The surface covered by this binder ran from a pair of strands and the loop joining them to a neighboring helical stretch, mixing charged side chains with nonpolar ones. It belonged to a MarR family DNA-binding transcriptional regulator from Actinomycetes, and the sequence used may represent just one domain.

Target sequence: MSTGRGELEAAAFAEIPQFVSATTLFQNAVADQLGVPVNDLHCLNLVSSGQAVTPTQLAECMGMTTGAVTKMLDRMQEQRLIRREHDPGDRRRVIISQLPDRLAELAELYRPMAAFLQERLAACTVDQLRFIADFAGTARDVALDQAALLRRNGKAHATRRAAAEKRERM

Starting minibinder, 81 residues long: MSREERERELMEMIREAAGFGPFATPEEVRARMELLREEYEEFEREFGPPSPELRALYEWFERFARELAELLEEFARRRGQ

Folding the sequences together gives this model.
Amino acid sequence: MSTGRGELEAAAFAEIPQFVSATTLFQNAVADQLGVPVNDLHCLNLVSSGQAVTPTQLAECMGMTTGAVTKMLDRMQEQRLIRREHDPGDRRRVIISQLPDRLAELAELYRPMAAFLQERLAACTVDQLRFIADFAGTARDVALDQAALLRRNGKAHATRRAAAEKRERM
Amino acid sequence: MSREERERELMEMIREAAGFGPFATPEEVRARMELLREEYEEFEREFGPPSPELRALYEWFERFARELAELLEEFARRRGQ
Repeated sequence: MSTGRGELEAAAFAEIPQFVSATTLFQNAVADQLGVPVNDLHCLNLVSSGQAVTPTQLAECMGMTTGAVTKMLDRMQEQRLIRREHDPGDRRRVIISQLPDRLAELAELYRPMAAFLQERLAACTVDQLRFIADFAGTARDVALDQAALLRRNGKAHATRRAAAEKRERM
Repeated sequence: MSREERERELMEMIREAAGFGPFATPEEVRARMELLREEYEEFEREFGPPSPELRALYEWFERFARELAELLEEFARRRGQ
């Protein structure tokens, strides 16, 4: 009666990438409904989770130049997705925050997914909830770290290739 | 914990509490409002009046969260749920 581990591991490896792909497609649809690029939703998620709260942190997390982040934030502010304010506790720090009306609109688009998740989590044991939270949090952190590593390695390869091409011409 | 450390900690708690994702519900928003209100009142009991900076941040959070909860509730009424 020990079917279980190898088959369950295989099922998880099959289902997790499909889940990630499906949620990506859903986020694209949400962005379309809001009339914004999907990167704006990624920015909102990073800001709301505290993963990135400054333009420099956003640039690092999203693999963008600081100039591109500035343009994105300017557009998002014009569209009322965010606002920037001085931190009352440190006037040199700028806080990026969501506007309540736009956040409420976004939440309404996510409502069916939120309802599904809420119902499934209500049926979970404490141990299952702990596992889900731990796994999702760890997976998020690993994904962000690995994306950053890929971008740094890509920059290093591009620099080496450009230098090699310059030497070859000389 | 010193007054300065506790104040810094509470200000960071307030900033984090304002980070709502797309799954926000009125119940979650109001729960965070109650938690922060209790922490703020506990600070006052232990250390006396908060700094102008802490007060401003807390009042900003209260306005933000109240408006969000009301908008979420309004959308729910429009759905008939």

Every structure and outcome here was predicted by a model, and binding was never measured. Each round edited the baseline, meaning the best design up to that point. The first baseline was the starting design, which the model could not place on the target with confidence.

Round 1 introduced F23M in a binder loop and F64Y in its third helix, and predicted binding was greatly improved. The binder now had a definite position. Its M23 lay against target Y110, M113 and A114, a nonpolar patch suited to a flexible, greasy side chain. Its Y64 rested on target P100 and hydrogen-bonded to the backbone of Q98. Both edits entered the baseline, though this round could not divide the credit.

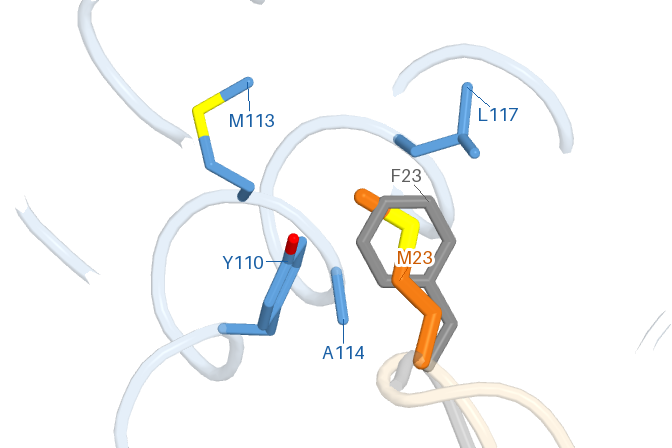
F23M, with the old side chain in gray, the new one in orange, and target Y110, M113, A114 and L117 in blue. Only one of the repeated predictions is pictured each time, with dashes for its possible hydrogen bonds; only those that persist from model to model count as bonds in the text.

Round 2 made W60Y in the third helix and gave a better predicted binder. Tryptophan had packed against target E85, P88 and I95 and hydrogen-bonded to E85. Tyrosine kept all of this and added a hydrogen bond to target S97, plausibly because a hydroxyl can both donate and accept. Elsewhere, binder Y64 gained packing against target Q98, while the backbone of binder F20 lost its hydrogen bond to that residue. The edit was kept.

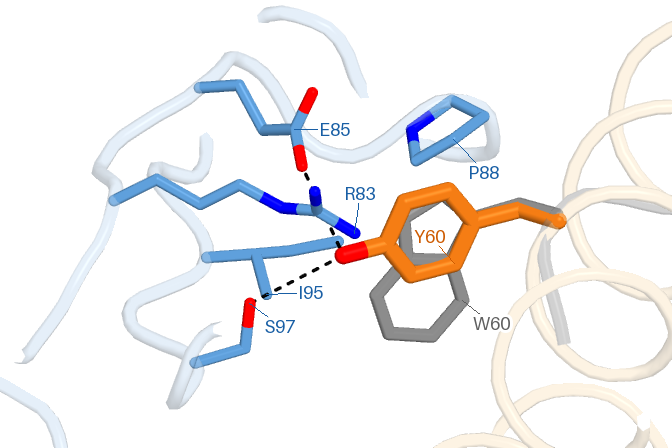
W60Y beside target R83, E85, P88, I95 and S97.

Round 3 paired A56D with L57N, both in the third helix, and was predicted to weaken binding. Binder A56 had sat against target P88, whereas aspartate found no stable partner. Asparagine met P88, which leucine had only grazed, but the binder's first helix lost the M11 contact with target G89 and the R15 salt bridge to target D87. Added polarity may have suited this target loop poorly. Neither edit was retained.

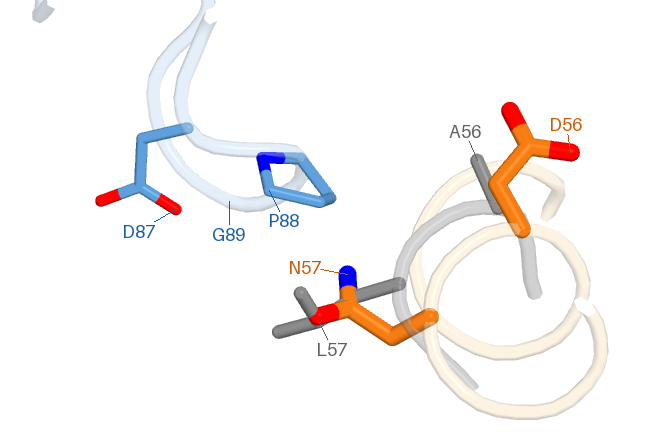
L57N and A56D near target D87, P88 and G89.

Round 4 combined G19R in the binder loop with L71H in the third helix, a pair expected to enhance affinity. Glycine had hardly reached target S48, while arginine packed against S48 and G50, despite approaching the like charge of target R93. Histidine kept leucine's contacts with target P100 and D101 and added A104. Binder F20 regained its backbone hydrogen bond to target Q98, and binder L68 picked up target P100. The wider coverage probably helped, and both edits joined the baseline.

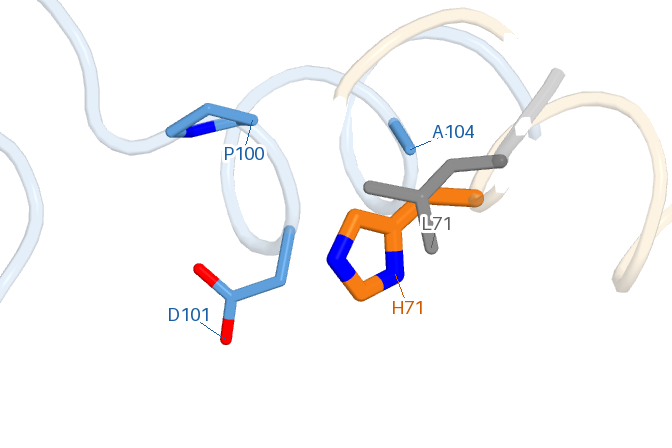
L71H with target P100, D101 and A104.

In round 5, the third-helix edits Y64F and R79Q reduced predicted binding. Phenylalanine still lay against target Q98 and P100, and also reached L103, but had no hydroxyl to offer the Q98 backbone. Glutamine removed a like-charge pairing with target R111 at the price of the salt bridge to target E108. Either lost polar interaction could have mattered, and the baseline stood.

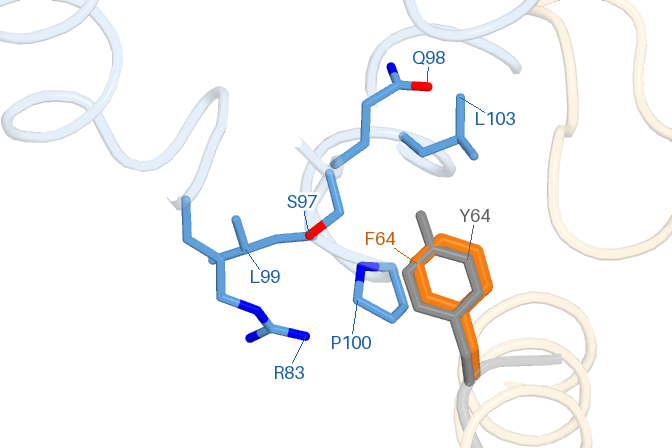
Y64F among target residues including Q98, P100 and L103.

Round 6 tried E53F, early in the third helix, and produced a much poorer predicted binder. Both side chains touched target G89. Binder Y60 lost contact with target I95 and binder R19 moved away from target R93, but these small shifts did not explain so large a drop. The edit was discarded.

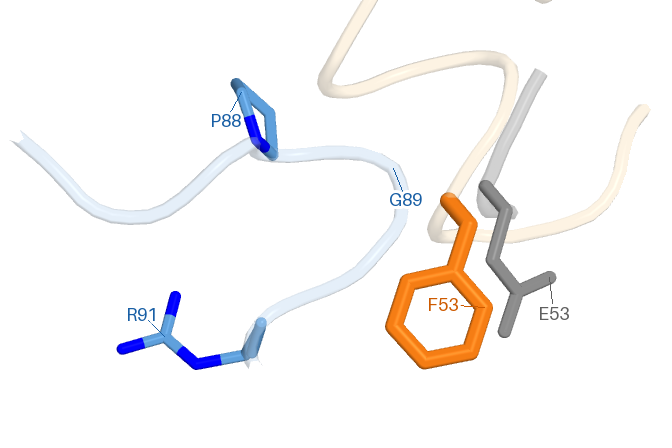
E53F next to target P88, G89 and R91.

Round 7 placed L68K in the third helix and was expected to hurt binding severely. Leucine had nestled against target P100, L103 and A104, and with lysine the model no longer settled on a bound arrangement. The likely cause was the cost of taking a charged group out of water and pressing it onto a nonpolar patch. Leucine stayed.

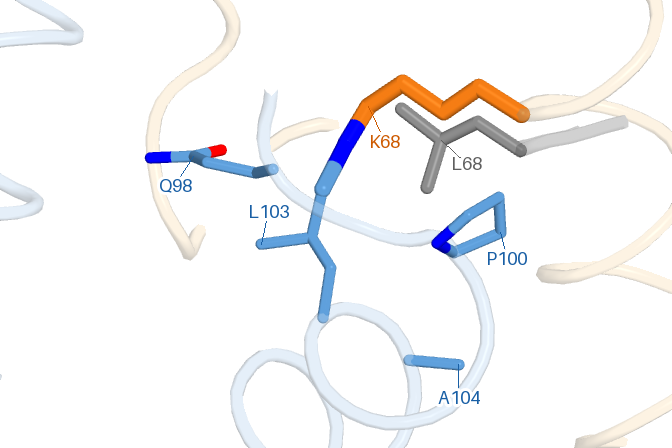
L68K with target Q98, P100, L103 and A104.

Round 8 tested Y64V alone, and predicted binding was reduced. The short, branched valine only brushed target P100, giving up tyrosine's packing and its hydrogen bond to the target Q98 backbone. A new contact between binder F20 and target L103 evidently did not compensate. Together with round 5, this suggested that the site favored a ring carrying a hydroxyl, and the baseline kept tyrosine.

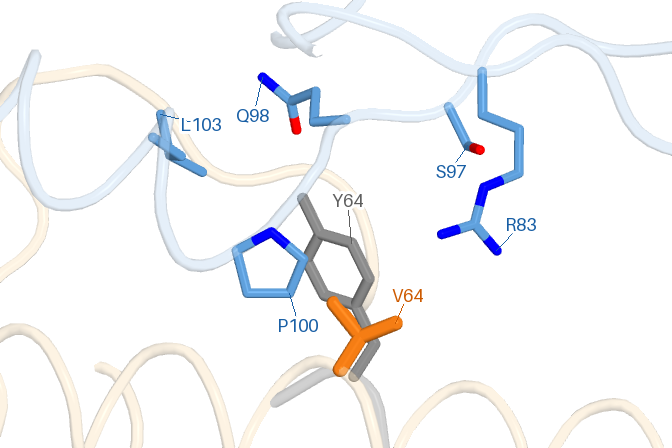
Y64V alongside target R83, S97, Q98, P100 and L103.

Round 9 joined F20V in the loop to E53T in the third helix and was predicted to weaken binding sharply. Valine touched target L103, but the backbone hydrogen bond to target Q98 was gone. Threonine remained on target G89, while binder A56 and Y60 lost their packing against target P88 and E85, respectively. The binder may have shifted in its seat, though neither edit could be singled out. Both were dropped.

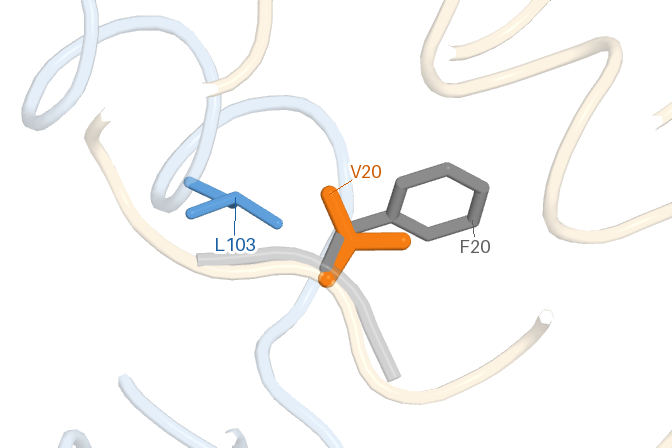
F20V and target L103.

Round 10 made L36A in the second helix and left predicted binding essentially unchanged. Neither side chain had a lasting contact with the target, which probably explained the indifference. Binder Y60 again lost target I95, a hint that this contact alone counted for little. The edit was not adopted.

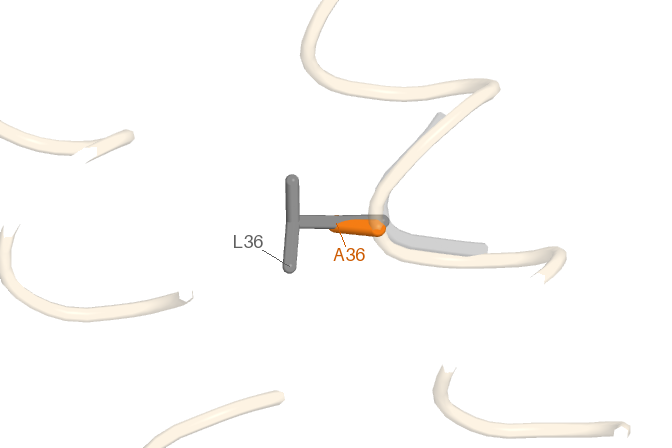
L36A, with no target residue near enough to be drawn.

In round 11, L57W and E67D in the third helix were expected neither to help nor to hurt appreciably. Where leucine had skimmed the target loop, tryptophan packed against D87 and P88 and hydrogen-bonded to D87. However, binder R15 lost its salt bridge to that same aspartate, and binder M11 left target G89. Binder position 67 stayed on target P100. Gains and losses may have cancelled, and the baseline remained.

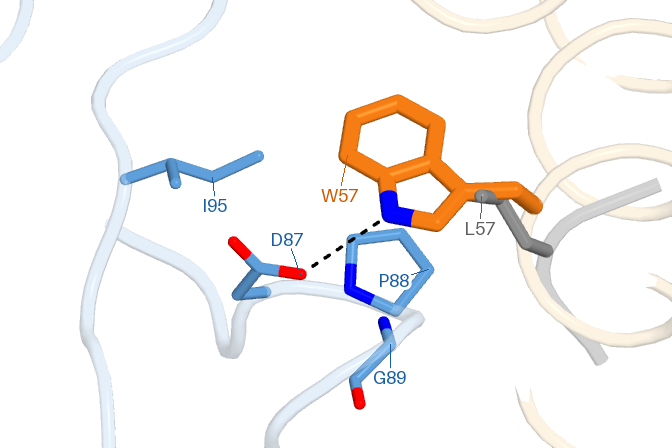
L57W near target D87, P88, G89 and I95.

Round 12 combined E67D with F75Y, farther along the third helix, and predicted affinity stayed about level. Aspartate again preserved the contact with target P100. Tyrosine covered target A104, E105 and E108 as phenylalanine had, and its hydroxyl gained no hydrogen bond to the target, so the ring seemed to be the useful part. Neither edit was carried forward.

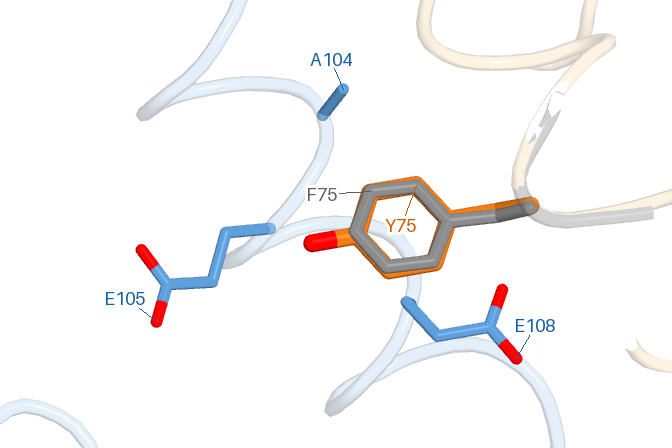
F75Y beside target A104, E105 and E108.

Round 13 brought R19S in the loop together with E67R in the third helix, and predicted binding was greatly reduced. Binder R19 had lain against target S48 and G50, and binder E67 against target P100, but the variant could not be placed reliably. Shortening one side chain or reversing the other's charge could each have been responsible. The baseline was retained.

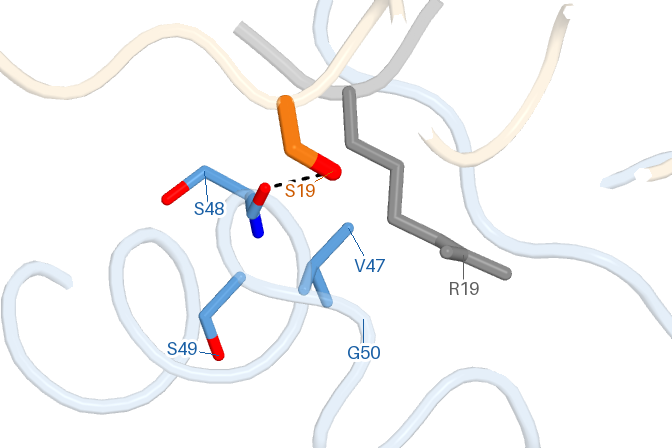
R19S with target V47, S48, S49 and G50.

Round 14 made the loop edits P22M and T25V, with predicted binding about the same. Methionine kept proline's contacts with target L106 and Y110 and extended to L41, L44 and N45. Valine, like threonine, stayed at the fringe near target Q118. Perhaps losing proline's rigidity offset the extra packing, but the contacts alone gave no answer. The edits were set aside.

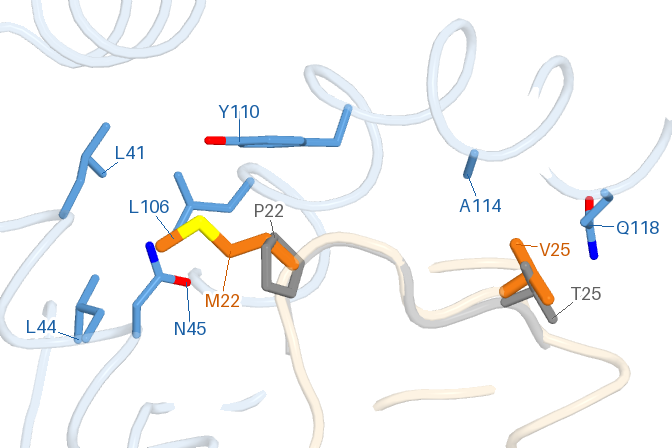
P22M and T25V with target L41, L44, N45, L106, Y110, A114 and Q118.

Round 15 introduced M23R in the loop and E67K in the third helix, yielding a far poorer predicted binder. Binder M23 had covered target Y110, M113 and A114, and binder E67 had touched target P100, but now no trustworthy complex emerged. Arginine was probably ill suited to that nonpolar patch. A positive charge at binder position 67 was also suspect, as in round 13, though it was never tested alone. Both edits were rejected.

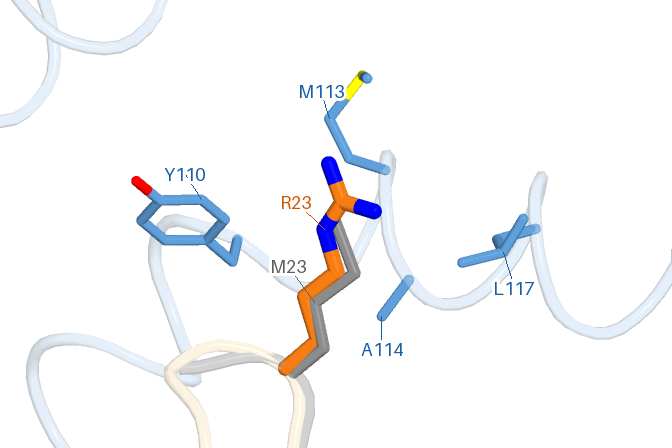
M23R, overlaid on the earlier design's pose, with target Y110, M113, A114 and L117.

Round 16 tried H71I in the third helix, which was expected to reduce affinity. Isoleucine touched target P100, D101 and A104 just as histidine had. Elsewhere, binder F20 lost its hydrogen bond to target Q98, and binder Y60 and L68 lost packing against target E85 and A104, respectively. A flat, polar ring may have seated the helix better than a branched aliphatic group, and histidine was kept.

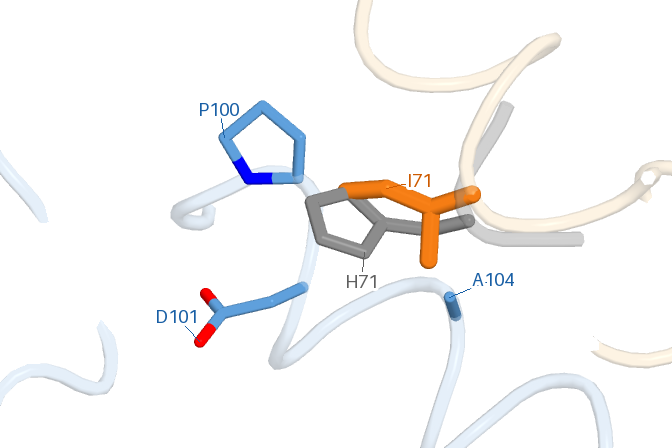
H71I facing target P100, D101 and A104.

The best design overall came from round 4 and carried G19R, F23M, W60Y, F64Y and L71H. It was a far better predicted binder than the start, with a confidently modelled interface.

Final sequence: MSREERERELMEMIREAARFGPMATPEEVRARMELLREEYEEFEREFGPPSPELRALYEYFERYARELAEHLEEFARRRGQ

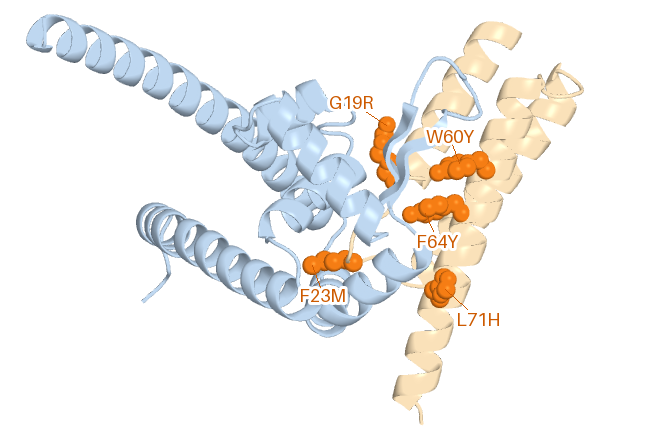
The whole final complex, with the target in pale blue, the binder in pale orange and the side chains changed from the start as orange spheres.

For this target, the predictions favored a binder that met the surface mainly through its third helix and a loop. They favored nonpolar side chains on the nonpolar patches, with binder L68 on target P100, L103 and A104, and binder M23 on target Y110, M113 and A114. Tyrosine suited binder positions 60 and 64, where the hydroxyls reached target E85 and S97, and the Q98 backbone, respectively. Histidine was preferred at binder position 71, and either phenylalanine or tyrosine served at 75. Binder R19, F20, A56 and the salt-bridging R15 and R79 supported the modelled interface, although none was tested in isolation.

The predictions argued against lysine at binder position 68, valine at 64, isoleucine at 71 and, for unclear reasons, replacing E53. With less certainty, because the edits came in pairs, they also disfavored polar replacements at 56 and 57 together and positive charge at 23 or 67, the latter being best left acidic.